# Designing an antibody Fv against VapC

The target is the bacterial ribonuclease VapC.

Target sequence: MENRVVIDTSVFLAILLQENDAKQYRQALLDIHKALVSSATMVEMYIVVSHRLGAEGIILLNQMLASDLFEVKSVTPEQAEIAQNGYLRYGKGRDPAGLNFGDLFSYALAKQEDLPLLFKGFDFSKTDLQSAL

Starting Fv, numbered sequentially along each chain: VH: QVQLVESGGVVVQPGGSLRLSCAASGFTFRYVFMHWVRQAPGKGLEWVSLISDQGEYSHYSDSVKGRFTISRDNSKNSLYLQMNSLRTEDTALYYCAKFQNYVGGKDYIDAWGQGTLVTVSS VL: QSVLTQPPSASGTPGQRVTISCSGSSANIFLLFANWYQHLPGTAPKLLIYSRRKRASGVPDRFSGSKSGTSASLAISGLQSEDEADYYCAALDGNARYVFGGGTKLTVL

Modelled complex:
């Protein structure tokens, strides 16, 4: 069976910024067959990486996203409905999980695909998603 | 047919300067990131530098940073390497090399020239 | 300084399978996407494998790429005399520099 996960922006940032906790996320990526990425998450990553790391970060991000380890998935109307329901249940200002706009696309993809999510931080841990870590 | 033709390699003294050129044809040069890669006698390949398709970004190996400057002239389909403060360890065959012409971060080289020899000796 | 380590030499007889390794820092995730080049001295290098396991156009399927941990591997099955060459892995490092391995001289006995 393939080991497949959905990956959130927070993990890409931890790896690209070489944060103190990046080792566990690098190890998780070594152990998976495929990481699914929402196309909305991809847009968010380009914006954040461009701002934080400039051209060097964009070069590295592009190489990761073009590889066969990652599969970029379109945002569908079904995913938009899942994201809406995710916001009603877990959204910022409504629940301790506090999912923001960008988080909802990772949430929706993981729910639609019935896959665990690879993420950094506390927000997703308070949702109904399984952690890939 | 993709062609990359390097020129300008000569014998030069340590501390000297030299400019290499690469003439490109057979593809749309202004859409393509370009590299310099070198091979010292008896050694392996060493990446030297890259430049983005419009020249807005360039990057260097630690061994040449501060001494070498990569540049391009898209109107002449030409790539350049200005080499200053040359050292004997810069002696190598210098290849002009083309990245895959694709937006989206391809990091591999799919065409190379035959190289131009730079010899740094007194 | 990022370093990619390859064995300096490898050998095999025609028909055998040969594997060439490429290793670097465990912090360098970009080794998962290593490229492989074949180089016959006196000629231009040739791309064999990109993004770990994708074959370049015209490369026979007896060439394959794989990984083990942060190490990349090139395998050549059904070894042929024309496979005698230098082989280089390459990858980005964490500072967006392109790095070649030291090269492996493959001898076909």
């Amino acid at each position: 069976m393939e080991n497949r996960v959905v990956i959130d922006t927070s993990v890409f940032l931890a790896i690209l910024l070489q944060e103190n906790d990046a080792k566990q996320y690098r190890q998780a990526l070594l152990d998976i067959h495929k990481a699914l990425v929402s196309s909305a998450t991809m847009v968010e990553m380009y914006i954040v990486v461009s701002h934080r790391l400039g051209a060097e970060g964009i070069i590295l991000l592009n190489q990761m996203l073009a590889s066969d380890l990652f599969e970029v998935k379109s945002v569908t109307p079904e995913q938009a409905e899942i994201a809406q329901n995710g916001y009603l249940r877990y959204g910022k200002g409504r629940d301790p999980a506090g999912l923001n706009f960008g988080d909802l696309f990772s949430y929706a993809l993981a729910k639609q695909e019935d896959l665990p999510l690879l993420f950094k931080g506390f927000d997703f841990s308070k949702t109904d998603l399984q952690s890939a870590l | 047919q993709v062609q990359l033709v390097e020129s300008g390699g000569v014998v030069v003294q340590p501390g000297g300067s030299l400019r290499l050129s690469c003439a490109a044809s057979g593809f749309t040069f202004r859409y393509v990131f370009m590299h310099w890669v070198r091979q010292a006698p008896g050694k392996g390949l060493e990446w030297v530098s890259l430049i983005s398709d419009q020249g807005e970004y360039s990057h260097y190996s630690d061994s040449v940073k501060g001494r070498f400057t990569i540049s391009r002239d898209n109107s002449k389909n030409s790539l350049y390497l200005q080499m200053n403060s040359l050292r004997t360890e810069d002696t190598a065959l210098y290849y002009c090399a083309k990245f895959q012409n694709y937006v989206g971060g391809k990091d591999y080289i799919d065409a190379w020239g035959q190289g131009t020899l730079v010899t740094v000796s007194s | 300084q990022s370093v990619l380590t390859q064995p300096p030499s490898a050998s095999g007889t025609p028909g055998q399978r040969v594997t060439i390794s490429c290793s670097g820092s465990s912090a360098n995730i970009f080794l998962l996407f290593a490229n492989w080049y074949q180089h016959l001295p006196g000629t231009a290098p040739k791309l064999l494998i990109y993004s770990r396991r994708k074959r370049a156009s015209g490369v026979p399927d007896r060439f394959s790429g794989s990984k083990s941990g942060t190490s990349a591997s090139l395998a050549i099955s059904g070894l042929q005399s024309e496979d005698e060459a230098d082989y280089y892995c390459a990858a980005l490092d964490g500072n967006a520099r392109y790095v070649f391995g030291g090269g492996t001289k493959l001898t076909v006995l």

All structures here, and every gain, loss or tie, come from computation rather than measurement.

## The loops facing VapC's helices

What happens with VH G104N + VL F30I?

Result: The modelled interaction gets weaker, and neither edit is kept. VH Gly104 only grazes the target's Asn62 and Ala66, while VL Phe30 lies against its Leu60, Gln63 and Met64. The variant has no reliable pose, so neither edit can be singled out.

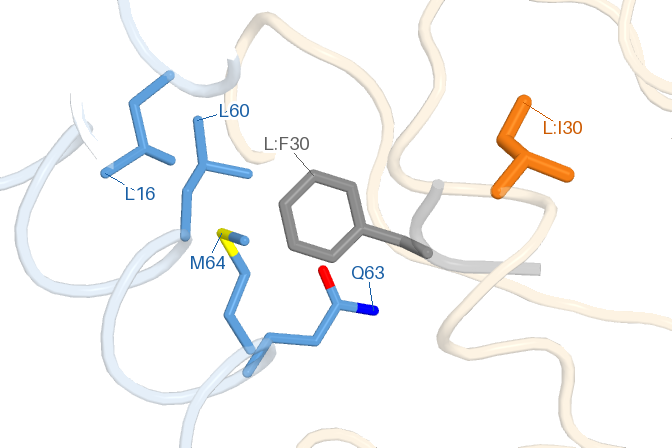
VL F30I near target Leu16, Leu60, Gln63 and Met64, with the old side chain gray, the new one orange and target residues blue. Throughout, dashed lines are the polar contacts of just the one model drawn; a bond that most other predictions lack is treated as absent in the text.

How does VL F33L fare in CDR-L1?

Result: It weakens the modelled interaction and is dropped. VL Phe33 spans target Gln63, Met64, Ser67 and Leu69. Leucine may be too small to cover that patch, though its own placement is uncertain.

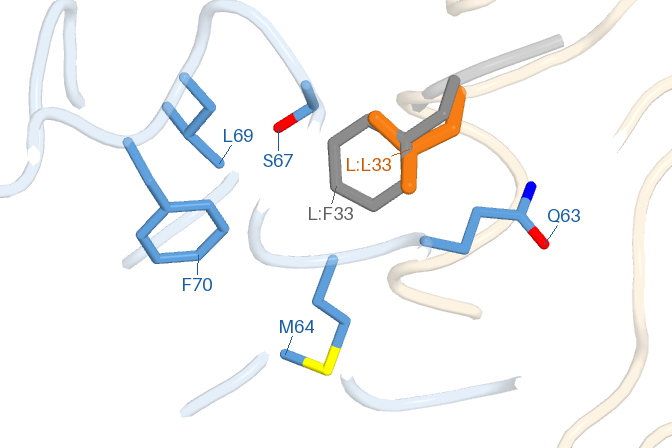
VL F33L with target Gln63, Met64, Ser67, Leu69 and Phe70.

What does VH Y57H do in CDR-H2?

Result: Again the modelled interaction is weaker. VH Tyr57 rests on target Ala55, Glu56 and Ile59. Histidine's smaller, more polar ring may suit them less, but no dependable pose confirms this. Tyrosine stays.

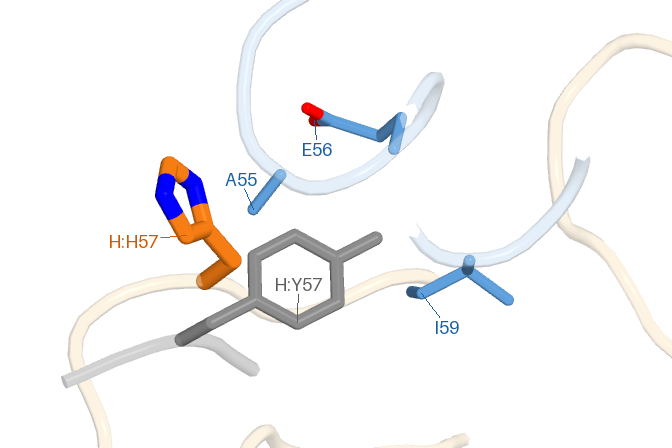
VH Y57H beside target Ala55, Glu56 and Ile59.

## CDR-H3 and the light-chain loops

What follows from VH F99W in CDR-H3?

Result: The modelled interaction gets stronger, making this the best design so far. VH Phe99 has no consistent target contact, whereas tryptophan reaches Ile59. Its larger nonpolar surface plausibly outweighs the loss of a hydrogen bond from framework VL Lys67 to the backbone of target Leu30.

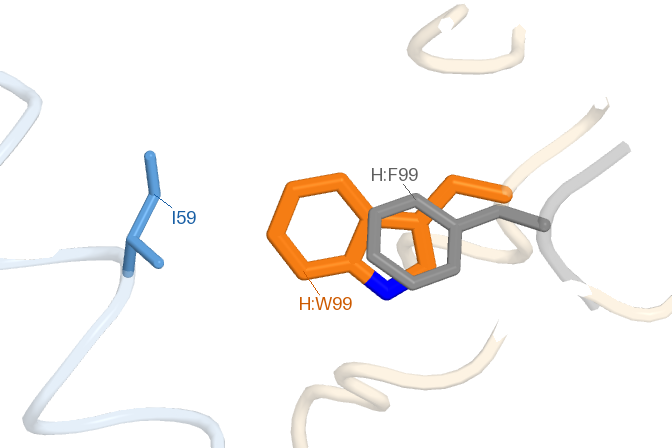
VH F99W next to target Ile59.

With VH Trp99 in place, how does VL F33L behave?

Result: The modelled interaction becomes much weaker, and the edit is discarded. Once more, the ring against target Gln63, Met64, Ser67 and Leu69 is removed and no trustworthy pose emerges. Leucine seems a poor substitute in both backgrounds.

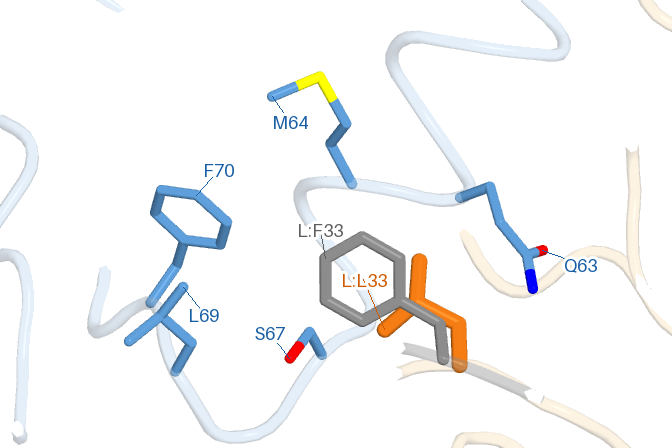
VL F33L among target Gln63, Met64, Ser67, Leu69 and Phe70.

And VH G105N + VL I29A?

Result: This pair greatly weakens the modelled interaction and is set aside. VH Gly105 brushes target Asn62, Gln63 and Ala66, and VL Ile29 touches Arg26 and Leu29. Asparagine could restrict the loop, and alanine offers less nonpolar surface, but the pose is unresolved and neither edit is tested alone.

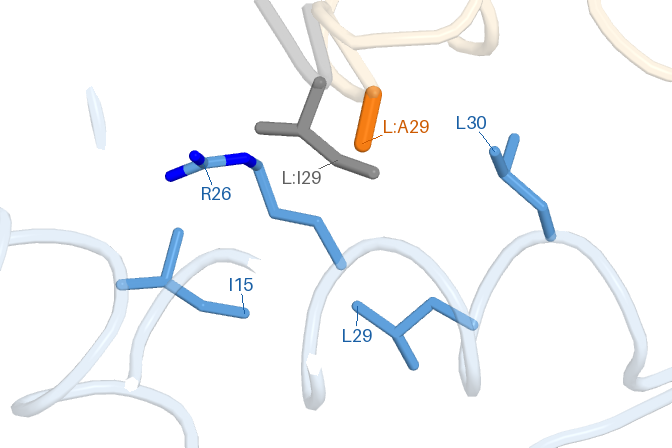
VL I29A near target Ile15, Arg26, Leu29 and Leu30.

What about VL G94L in CDR-L3?

Result: A stronger modelled interaction makes this the best design so far. The backbone of VL Gly94 hydrogen-bonds to target Gln18, while leucine lies against that residue instead. Burying side-chain surface appears to be worth more here than the hydrogen bond.

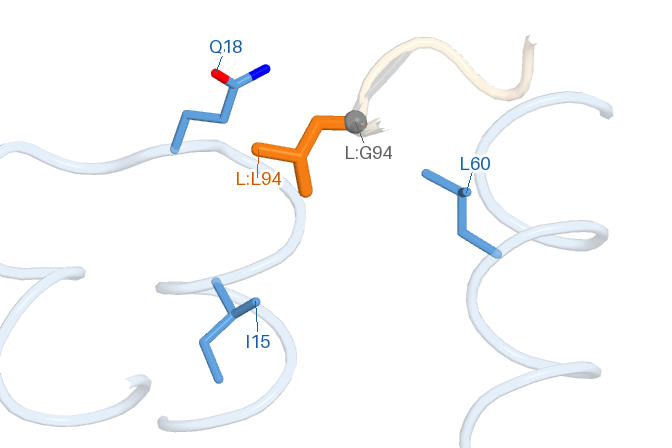
VL G94L with target Ile15, Gln18 and Leu60.

What happens when neighbours change together, in VL L32F + F33N?

Result: The modelled interaction strengthens, and both edits carry forward. The pose shifts. VL Leu32 touches target Leu30 beforehand, but VL Phe32 settles on Leu60, Gln63 and Met64, taking over part of the patch that VL Phe33 covered. VL Asn33 touches just Ser67.

In the shifted pose, VH Trp99 and VH Asn101 engage target Gln63, and VH Val103 meets Asn62. VH Asp107 leaves Gln63, VL Ile29 leaves Leu29 and VL Phe30 leaves Leu60. The patch may need a ring without needing it at VL position 33, although the credit belongs to the pair.

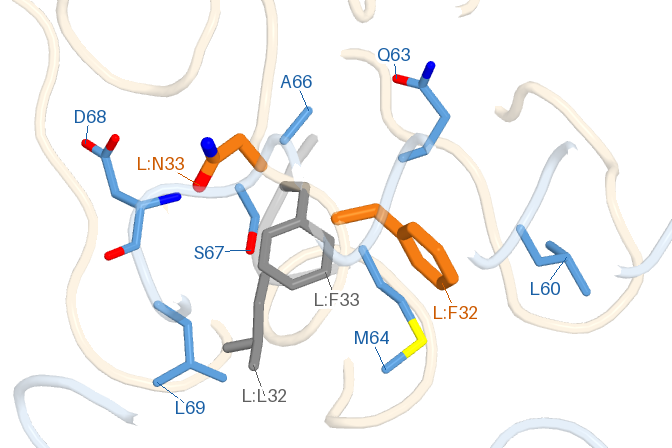
VL L32F + F33N facing target Leu60, Gln63, Met64, Ser67 and Asp68.

How does VL L94V compare?

Result: The modelled interaction gets far weaker, so leucine remains. Since the shift, VL Leu94 contacts target Ile15 and Arg26, whereas the shorter valine touches only Gln18. VH Tyr57 also loses a hydrogen bond to Glu56, and VH Trp99 and VH Asn101 release Gln63 as VH Asp107 returns to it. Leucine's reach probably matters.

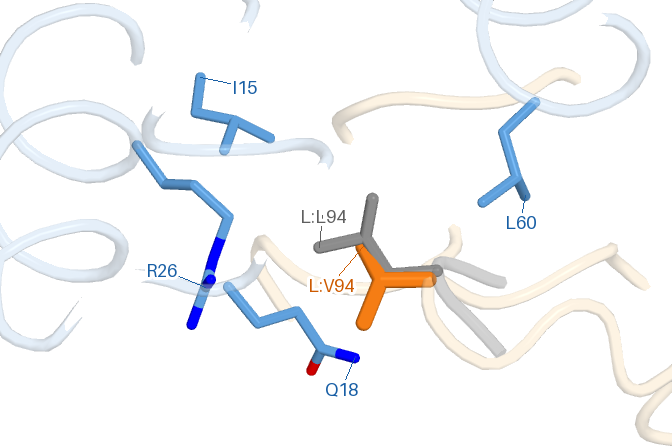
VL L94V near target Ile15, Gln18, Arg26 and Leu60.

What does a hydroxyl in place of a methyl do, in VH V103T?

Result: The modelled interaction is about unchanged, and valine is retained. VH Val103 touches target Tyr46, Asn62 and Leu65, while threonine holds no lasting contact. VH Trp99 and VH Asn101 give up Gln63, but the backbones of VH Lys106 and VH Asp107 hydrogen-bond to it, perhaps compensating.

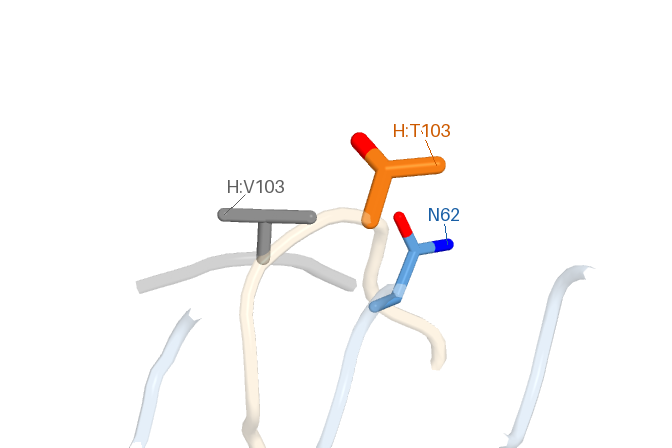
VH V103T near target Asn62, with the old binder overlaid on the new pose.

## The light chain beside Asp68 and Arg26

What is the effect of removing a charge with VL R52N?

Result: The modelled interaction holds roughly level, and the edit is not adopted. The salt bridge from VL Arg52 to target Asp68 becomes a hydrogen bond from asparagine, suggesting that a neutral partner suffices. Elsewhere, VH Asp107 replaces VH Trp99 on Gln63, and VH Val103 loses Tyr46 and Asn62.

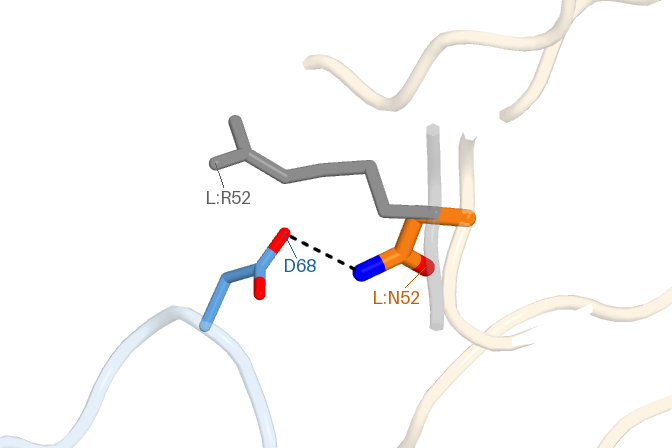
VL R52N opposite target Asp68.

Where does VL F30L lead?

Result: It strengthens the modelled interaction and becomes the best design so far. VL Phe30 now sits on target Leu29, Leu30 and Leu69. Leucine keeps all three and adds Arg26, perhaps because a flexible aliphatic chain fits better than a flat ring. Gln63 also passes to VH Lys106 and VH Asp107, but that exchange brings no gain with VH V103T.

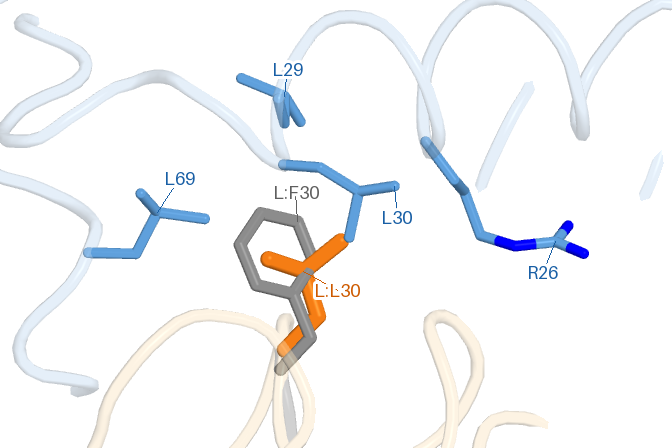
VL F30L against target Arg26, Leu29, Leu30 and Leu69.

## The heavy chain around Ile59 and Gln63

What comes of VH D107L?

Result: Little changes in the modelled interaction, and aspartate stays. Both residues touch target Gln63 and hydrogen-bond to it through the backbone, which may explain the tolerance. The backbone bond from VH Lys106 is lost at no evident cost.

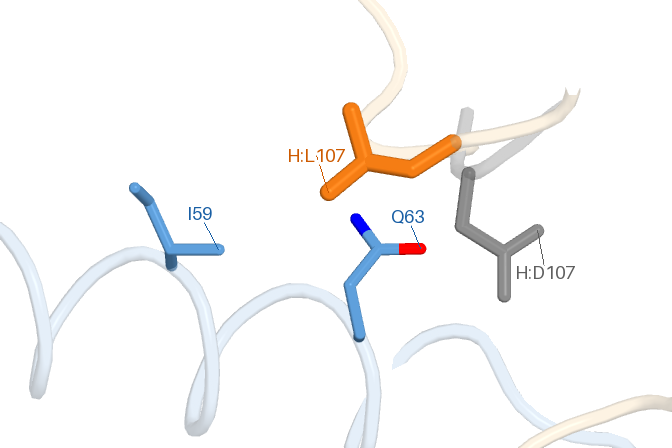
VH D107L beside target Ile59 and Gln63.

How does VH F33L fare in CDR-H1?

Result: The modelled interaction weakens, so the ring is kept. VH Phe33 reaches target Ile59, and leucine apparently falls short. VH His59 picks up a hydrogen bond to Glu56 as VH Tyr57 loses its own, seemingly without making up the difference.

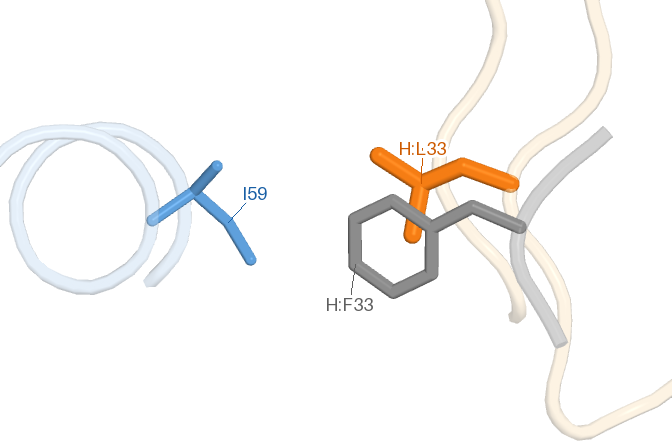
VH F33L near target Ile59.

What about an edit on each chain, VH S52T + VL R52N?

Result: Together they give a stronger modelled interaction and are carried forward. VH Ser52 has no regular target contact, while threonine, with an extra methyl, just grazes Ile59. VL Asn52 again trades the Asp68 salt bridge for a hydrogen bond. VL R52N alone was neutral in an earlier background, which hints at a role for threonine, but these small contact changes do not clearly explain the gain.

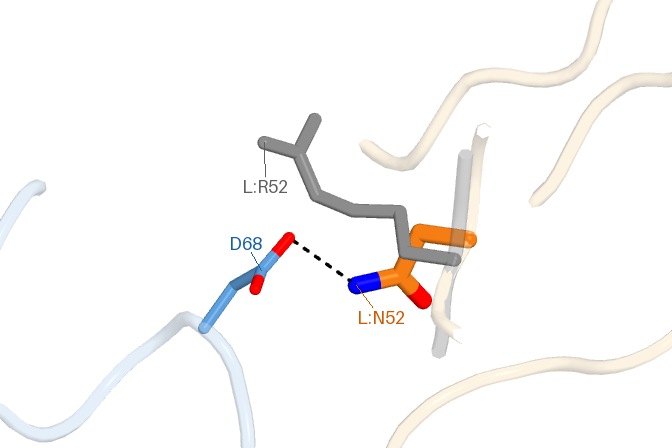
VL R52N with target Asp68.

What does an aromatic ring do, in VH D107Y?

Result: The modelled interaction stays much the same, and the edit is left out. Tyrosine touches target Gln63 as aspartate does, and adds a backbone hydrogen bond without apparent benefit.

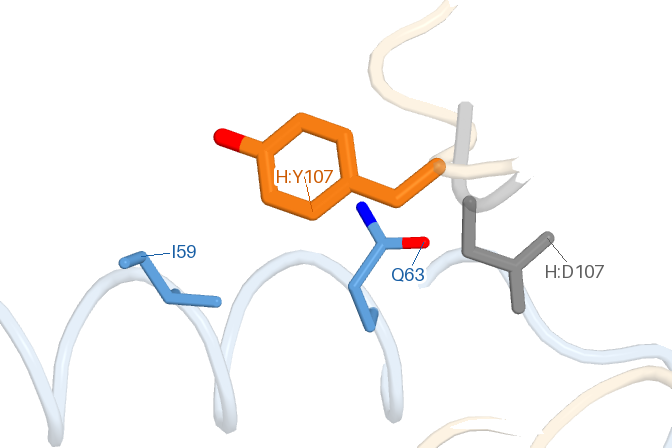
VH D107Y beside target Ile59 and Gln63.

## The whole interface

The best design overall carries VH S52T + F99W and VL F30L + L32F + F33N + R52N + G94L. Its pose is confidently predicted, and its modelled interaction is far stronger than that of the starting Fv.

Final sequence: VH: QVQLVESGGVVVQPGGSLRLSCAASGFTFRYVFMHWVRQAPGKGLEWVSLITDQGEYSHYSDSVKGRFTISRDNSKNSLYLQMNSLRTEDTALYYCAKWQNYVGGKDYIDAWGQGTLVTVSS VL: QSVLTQPPSASGTPGQRVTISCSGSSANILLFNANWYQHLPGTAPKLLIYSNRKRASGVPDRFSGSKSGTSASLAISGLQSEDEADYYCAALDLNARYVFGGGTKLTVL

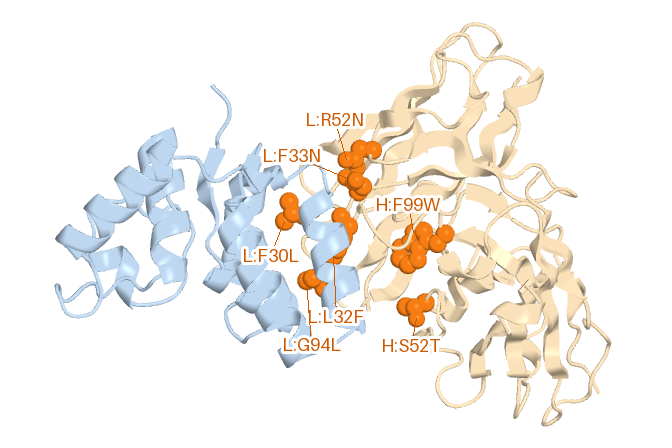
The final complex, with the target pale blue, the binder pale orange and side chains that differ from the start as orange spheres.

Against VapC, the predictions favor well-fitted nonpolar side chains on the helices. Aromatic VH Phe33 and VH Tyr57 cover target Ile59, with the tyrosine also hydrogen-bonding to Glu56. VL Phe32 and VL Leu92 cover Leu60 and Gln63, and VL Phe32 and VL Leu31 meet Met64. Leucine suits VL position 30, against Arg26, Leu29, Leu30 and Leu69, and VL position 94, against Ile15. Tryptophan is favored at VH position 99, though it is not among the final contacts.

Neutral polar groups serve at the target's loops: VL Asn33 and VL Asn52 bond to Asp68, and VL Asn95 to Gln18. VH position 107 accepts acidic, aliphatic or aromatic side chains about equally.

The predictions argue against shrinking the rings at VH positions 33 and 57, shortening VL Leu94, or removing the ring at VL position 33 with no replacement next door. They also disfavor both pairs that put asparagine in place of a CDR-H3 glycine, though the accompanying light-chain edits may be responsible.